Engineer: A lone tyrosine is the only aromatic residue at this site on our target, a type II toxin-antitoxin system RelE/ParE family toxin from Pseudonocardiaceae.

The target sequence is: MTYSVKVLRPARKVLEKLARAQPKHAEAIEDAIEDLAEEPRPRCGKPLTGVPGVWRIRVGGYRVCYTINDGELLVLVVTISTRDDVYQMLRRYLGQ

The starting minibinder, 82 residues long, is: RNWEVEPVDADLIARNVGGSIKSVIIIMFMPGQLLYDLMMDELKKAEKKGDKKRMEEIRKEYGEEFESMRKELSSFLKRKLS

Folding the sequences together gives this model.
């Protein structure tokens, strides 16, 4: 069963920047995102702590955060970060 | 790769996370923080070059995106709290 993949615009901008600076890492991230279309819940994936409905996979030093809609067969890539602390960055934005 | 690029859409996000208002708010702000950081990086580079026209273009482009996200969240909250 194949899911469609959509990427939020800010995450796409990160990928474009990374493709210029570190093309090997960008390619690996893109491959991992494409693999989510065939298996949105890989063994290496985990729920993102503190953010219900968001999954996280690691690709090298990067984390790809995404949501899954099984009814629409959709994987939505929300952000790409270099840190396990994506949740802490979000908390600074929200709660300060 | 040329995946479909999606602006922030609260109804789409809600469908992906089972309708939780808290989760929608958190998820909508994740791209907002990322987008803000990208804008600041681009502004610094343009400022170093003294390219004032580019700086103005950057602020306009990102401002439109921020406004779109704010309007989308406001509309979503009005629908869910009415």
């Amino acid at each position: 069963m194949t899911y469609s993949v959509k990427v939020l615009r800010p995450a796409r901008k990160v990928l474009e920047k990374l493709a210029r600076a570190q093309p090997k890492h960008a390619e690996a991230i893109e491959d991992a995102i494409e693999d989510l279309a065939e298996e949105p819940r890989p063994r290496c994936g985990k729920p993102l702590t503190g953010v219900p409905g968001v999954w996280r996979i690691r690709v090298g030093g990067y984390r790809v955060c995404y949501t899954i809609n099984d009814g629409e067969l959709l994987v939505l890539v929300v952000t790409i970060s270099t840190r396990d602390d994506v949740y802490q960055m979000l908390r600074r934005y929200l709660g300060q | 790769r040329n995946w479909e690029v999606e602006p922030v859409d609260a109804d789409l996000i809600a469908r992906n996370v089972g309708g939780s208002i808290k989760s929608v708010i958190i998820i909508m702000f994740m791209p907002g923080q990322l987008l803000y950081d990208l804008m600041m990086d681009e502004l610094k580079k343009a400022e170093k070059k003294g390219d004032k026209k580019r700086m103005e273009e950057i602020r306009k482009e990102y401002g439109e995106e921020f406004e779109s996200m704010r309007k989308e969240l406001s509309s979503f909250l009005k629908r869910k709290l009415s």

How do they meet?

Analyst: Every structure and binding effect here is calculated, with nothing measured. The binder's opening loop runs along the target strand around Val7. Its first helix reaches target Thr67 and Leu76, its second covers hydrophobic residues including Val14 and that tyrosine, Tyr93, and its third offers glutamates to target Arg9 and Lys13.

Engineer: If the binder carried p.Tyr36Ser, would it lose grip on the target?

Analyst: No, its predicted grip stays about the same. Neither side chain holds a steady target contact from this spot in the second helix, so the ring seems dispensable. The starting design stays.

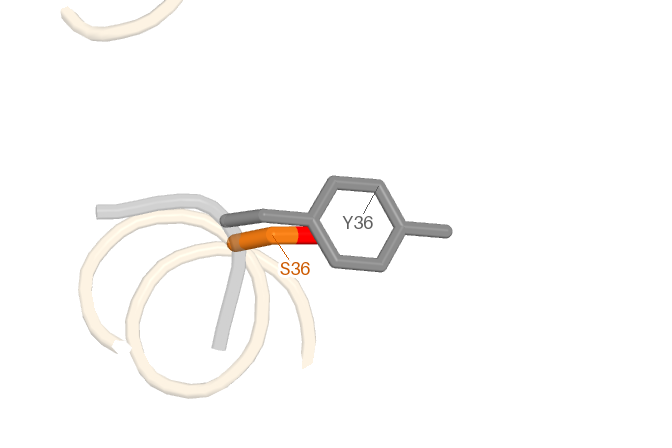
Close-up of p.Tyr36Ser, with the old binder overlaid on the new pose, the old side chain gray, the new one orange and no target residue (blue in these views) near enough to draw. Here and below, any dashes link polar atoms that lie close in one sampled model; only those that persist from model to model count as bonds in the text.

Engineer: Consider p.Arg15Phe. Does it raise, lower or preserve binding?

Analyst: It roughly preserves predicted binding. Arginine and phenylalanine both just graze target Asn69 from the first helix, probably too lightly for charge or aromaticity to matter. Arg15 stays.

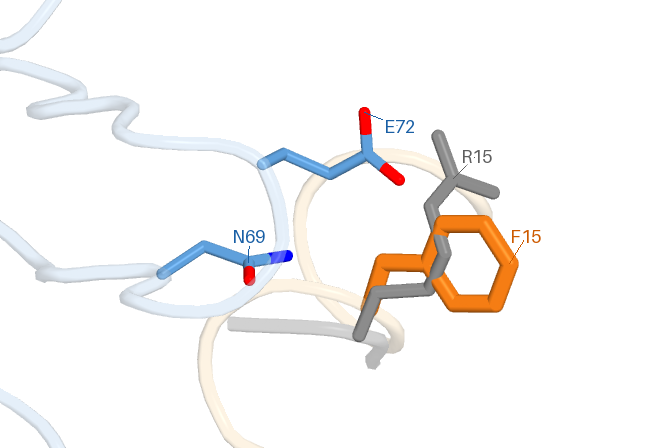
Close-up of p.Arg15Phe with target Asn69 and Glu72.

Engineer: Compare p.Leu35Ala with the best design so far. Which binds more tightly?

Analyst: The variant is predicted to, and it carries forward. The second-helix leucine only brushes target Pro10 and Lys13, and alanine makes no steady contact. Elsewhere, binder Val17 gains target Thr67 and binder Lys22 hydrogen-bonds to the backbone of target Gly50, while binder Ile26 leaves target Leu90. A smaller residue may let the helices settle differently.

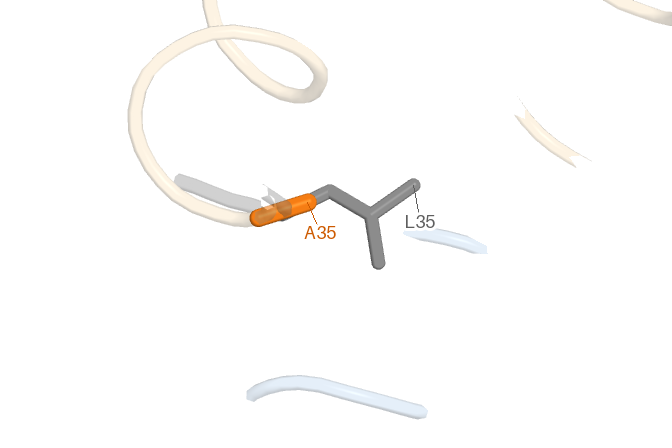
Close-up of p.Leu35Ala, with the old binder overlaid on the new pose and no target residue in range.

Engineer: Suppose p.Ile13Tyr, p.Leu38Phe and p.Glu61Lys were present together. Would this be a poorer binder?

Analyst: Yes, a far poorer one by prediction, with no placement on the target that can be trusted. Beforehand, binder Ile13 touches target Leu8, Leu38 rests against target Val14 and Lys17, and Glu61 forms a salt bridge with target Lys13. Larger rings could crowd the interface and the reversed charge could repel, but the swaps can't be judged separately. All are dropped.

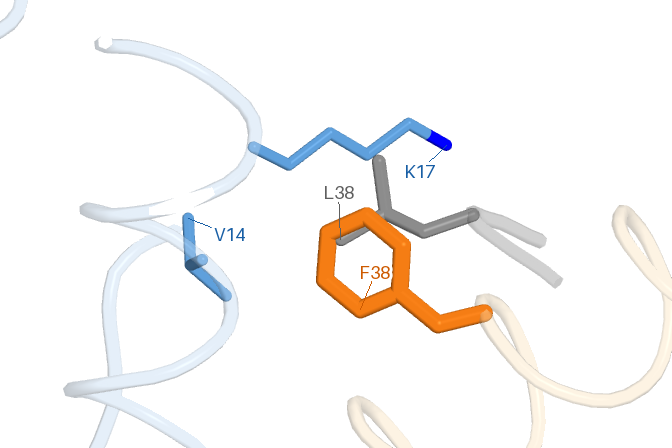
Close-up of p.Leu38Phe with target Val14 and Lys17.

Engineer: Does p.Val5Pro strengthen binding?

Analyst: No, modelled binding stays about the same. Proline lies against target Arg9 and Arg12 just as valine does in the opening loop. Neighbouring Glu4 loses its ties to target Lys6 and Val7, while binder Gln33 gains target Thr82 and Arg83, and binder Arg1 gains target Glu34. These shifts may cancel, and Val5 stays.

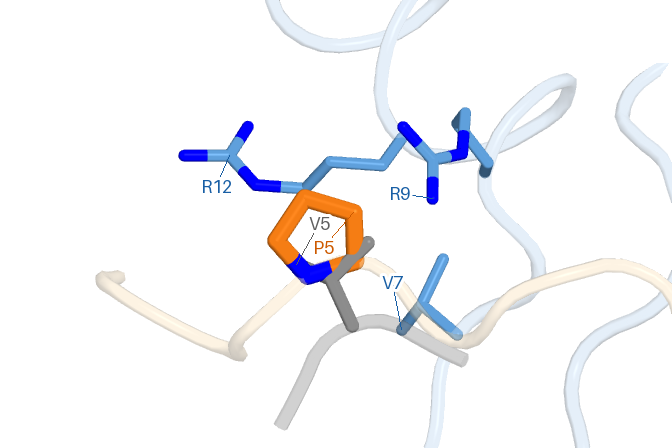
Close-up of p.Val5Pro with target Val7, Arg9 and Arg12.

Engineer: Which better describes the design with p.Glu4Pro, p.Glu6Met and p.Phe29Leu: stronger than the best design so far, or weaker?

Analyst: Stronger, as computed, and all three carry forward. Both loop glutamates give up salt bridges to target Lys6, yet their replacements still touch it and keep the backbone hydrogen bonds, Pro4 to target Val7 and Met6 to target Val7 and Arg9. Position 6 keeps target Leu8 but loses Leu76. Binder Leu29 skims target Tyr93, where phenylalanine has no steady contact in the preceding design, and binder Met69 gains target Pro10. Backbone pairing seems more important than those charges, though no single swap can take the credit.

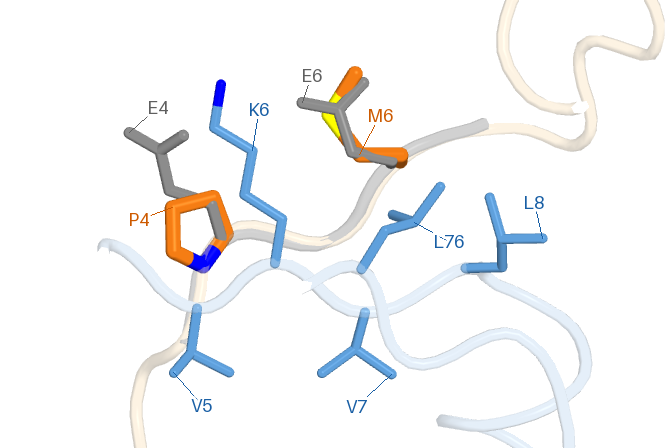
Close-up of p.Glu6Met and p.Glu4Pro with target Val5, Lys6, Val7, Leu8 and Leu76.

Engineer: With p.Leu34Phe, would the binder lose grip?

Analyst: Yes, its grip is expected to loosen. This second-helix leucine nestles among target Val14, Tyr62, Ile80 and Ser81. Phenylalanine keeps Val14 and Ser81 and reaches Thr82, but loses Tyr62 and Ile80. The hollow appears to suit leucine's shape better than a flat ring, so Leu34 stays.

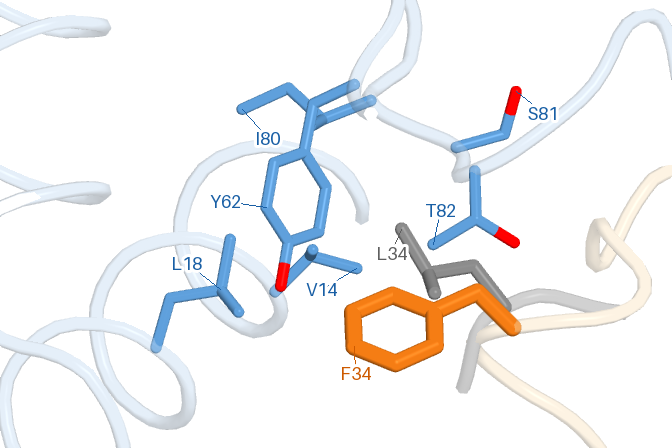
Close-up of p.Leu34Phe with target Val14, Leu18, Tyr62, Ile80, Ser81 and Thr82.

Engineer: Consider p.Pro4Glu, p.Leu34Ile and p.Met40Leu together. Do they raise, lower or preserve binding?

Analyst: They lower predicted binding and are dropped. Binder Glu4 regains its salt bridge with target Lys6, but Ile34, which branches closer to the backbone than leucine, misses target Tyr62. Position 40 has no steady contact either way. Binder Arg1 also loses a backbone hydrogen bond with target Arg12, and Met6 leaves target Leu8. This fits a preference for leucine at 34 without isolating it.

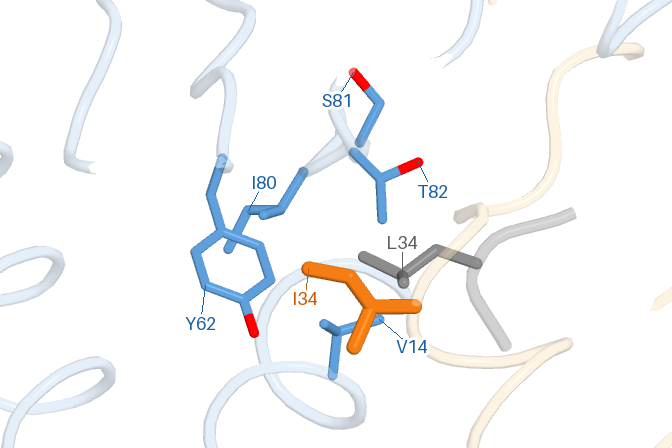
Close-up of p.Leu34Ile with target Val14, Tyr62, Ile80, Ser81 and Thr82.

Engineer: Which binds more tightly, the p.Val17Tyr variant or the best design so far?

Analyst: The best design so far, by a wide predicted margin, so Val17 stays. Valine meets target Gly53 from the first helix, and tyrosine touches both Gly53 and Thr67. However, binder Asn16 loses target Thr67 and its hydrogen bond to Asn69, and binder Lys22 loses target Gly50. Despite a new contact between binder Gln33 and target Met89, the ring probably wedges its neighbours away.

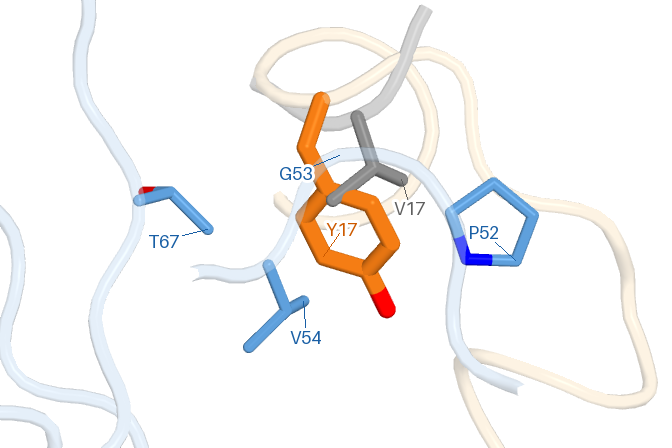
Close-up of p.Val17Tyr with target Pro52, Gly53, Val54 and Thr67.

Engineer: Suppose p.Met6Arg, p.Ser20Glu and p.Leu38Tyr were present. Would the binder be poorer?

Analyst: Yes, much poorer in the prediction, which finds no reliable arrangement for the complex. Beforehand, binder Met6 lies along target Lys6 and Leu8, Ser20 brushes target Pro52, and Leu38 meets target Val14, Lys17 and Leu18. Arginine beside a lysine could repel, and a ring at 38 could crowd, but the cause is unresolved. None is kept.

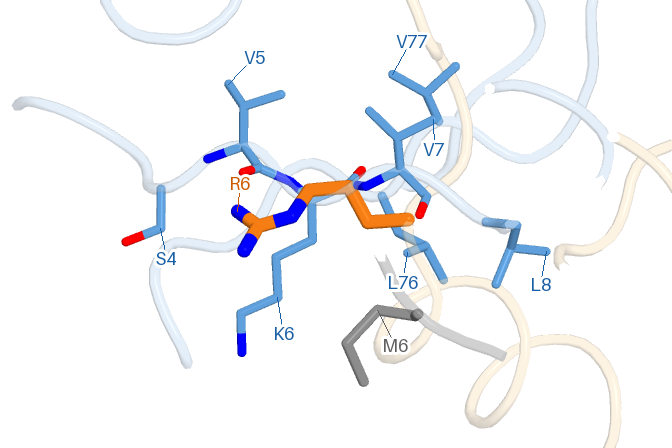
Close-up of p.Met6Arg, overlaid on the earlier design's pose, with target Ser4, Val5, Lys6, Val7, Leu8, Leu76 and Val77.

Engineer: Does p.Glu65Gln strengthen binding?

Analyst: No, computed binding hardly changes. This third-helix glutamate touches target Lys13 and forms a salt bridge with Lys17, whereas neutral glutamine only grazes Lys13. Binder Met6 and Met30 also lose target Leu8 and Thr79, respectively. The salt bridge seems expendable, but Glu65 stays.

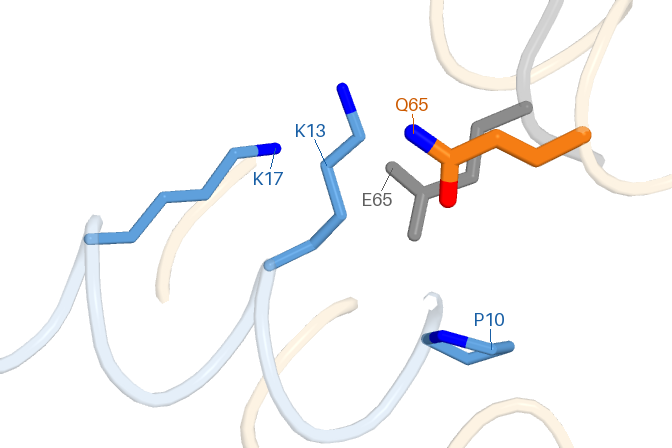
Close-up of p.Glu65Gln with target Pro10, Lys13 and Lys17.

Engineer: Is the p.Glu61Arg variant stronger or weaker than the best design so far?

Analyst: It is predicted to be weaker, so Glu61 stays. That glutamate, also in the third helix, pairs with target Lys17 here, while arginine finds no steady partner. Binder Met6 loses target Leu8, and Leu34 loses target Tyr62. A positive charge probably suits this lysine-rich face poorly, consistent with the earlier design containing p.Glu61Lys.

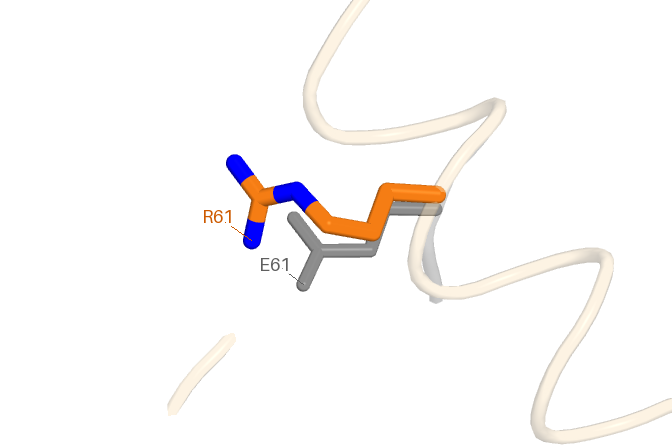
Close-up of p.Glu61Arg, with the old binder overlaid on the new pose and no target residue in range.

Engineer: If the binder had p.Glu72Ser, would it lose grip?

Analyst: No, its predicted grip tightens greatly, and the swap carries forward. Neither residue steadily touches the target from this third-helix position. Elsewhere, binder Val8 takes over target Leu8 from Met6 and Ile13, binder Arg15 replaces Asn16 in hydrogen-bonding to target Asn69, now through a backbone bond, and Asn16 gains target Leu76. The effect looks indirect, and these contacts don't explain its size.

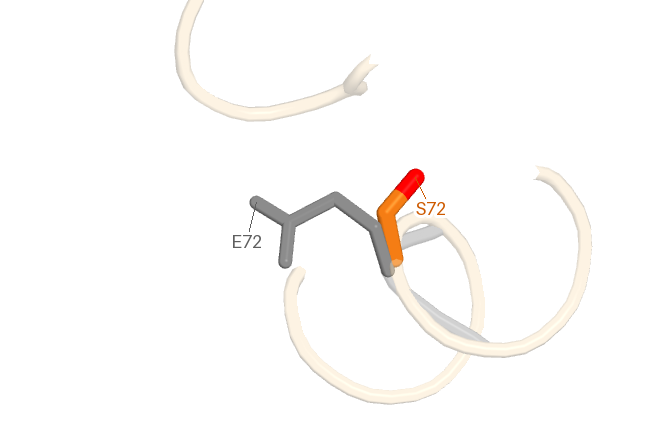
Close-up of p.Glu72Ser, with the old binder overlaid on the new pose and no target residue in range.

Engineer: Consider p.Met6Glu, p.Met28Phe and p.Lys44Arg. Do they raise, lower or preserve binding?

Analyst: Together they roughly preserve modelled binding and aren't kept. Binder Glu6 restores a salt bridge with target Lys6 and retains the backbone bonds to Val7 and Arg9. Second-helix positions 28 and 44 have no steady target contact before or after, and binder Pro31 gains target Thr79. Again, the salt bridge brings no evident advantage.

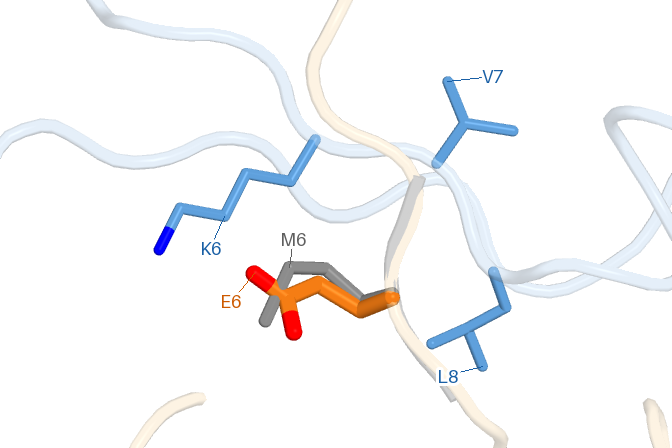
Close-up of p.Met6Glu with target Lys6, Val7 and Leu8.

Engineer: Compare p.Leu38Trp with the best design so far. Which binds more tightly?

Analyst: The best design so far is predicted to bind far more tightly, so Leu38 stays. Leucine fits against target Pro10, Lys13, Val14 and Lys17, while tryptophan retains only Lys17. Along the same helix, binder Met30 loses target Leu48 and Cys65, and Pro31 loses target Leu8, although Ser23 gains a hydrogen bond to the backbone of target Pro52. The large ring likely props the helix away, which would also fit the designs with phenylalanine or tyrosine here.

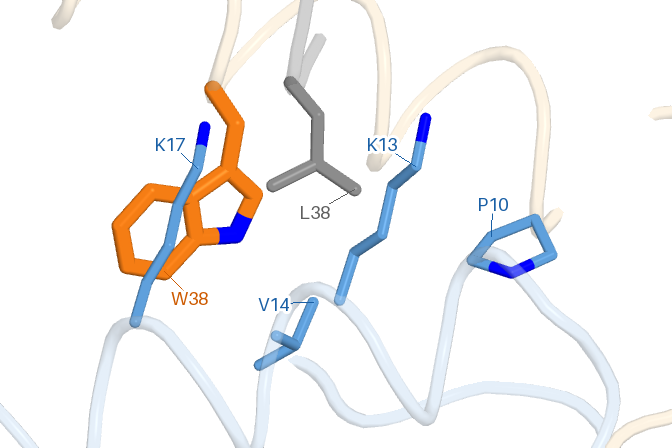
Close-up of p.Leu38Trp with target Pro10, Lys13, Val14 and Lys17.

Engineer: Suppose p.Val8Phe were present. Would this be a poorer binder?

Analyst: Yes, a far poorer one is expected, so Val8 stays. Both side chains touch target Leu8 and Pro10 from the opening loop. With phenylalanine, binder Leu12 loses target Leu76 and Leu38 loses target Lys13, while binder Met6 gains Leu76, and Lys22 and Ser23 gain hydrogen bonds to the target backbone. Extra bulk may shift the binder, though such mixed changes only partly explain the drop.

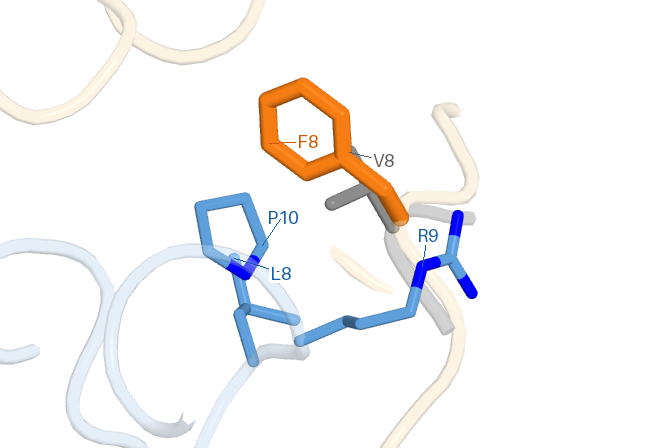
Close-up of p.Val8Phe with target Leu8, Arg9 and Pro10.

Engineer: Which design is best overall?

Analyst: The one combining p.Leu35Ala, p.Glu4Pro, p.Glu6Met, p.Phe29Leu and p.Glu72Ser. It is predicted to bind far better than the starting design, with a confidently modelled interface.

Its sequence is: RNWPVMPVDADLIARNVGGSIKSVIIIMLMPGQLAYDLMMDELKKAEKKGDKKRMEEIRKEYGEEFESMRKSLSSFLKRKLS

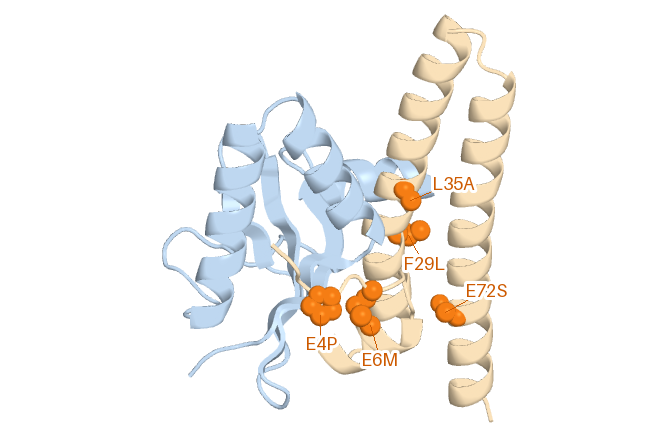
The whole final complex, with the target pale blue, the binder pale orange and side chains that differ from the start as orange spheres.

Engineer: What does this target want from a binder?

Analyst: The predictions favor an opening loop whose positions 4 and 6 pair through the backbone with target Val7 and Arg9, with no evident need for salt bridges to Lys6. Binder Trp3 against target Val5, Val7 and Ile33, and Ile26, Ile27, Met30 and Pro31 across the target's hydrophobic surface, also carry the interface, though no swap tests them.

They favor compact aliphatic side chains on the binder: valine at 8 and 17, and leucine at 34 and 38, beside target Val14. Aromatic rings are best avoided at all four. They also favor glutamate over a positive charge at 61, facing target Lys13 and Lys17, while 65 tolerates glutamine. Finally, they favor alanine at 35 and serine at 72, probably through indirect effects on how the binder sits.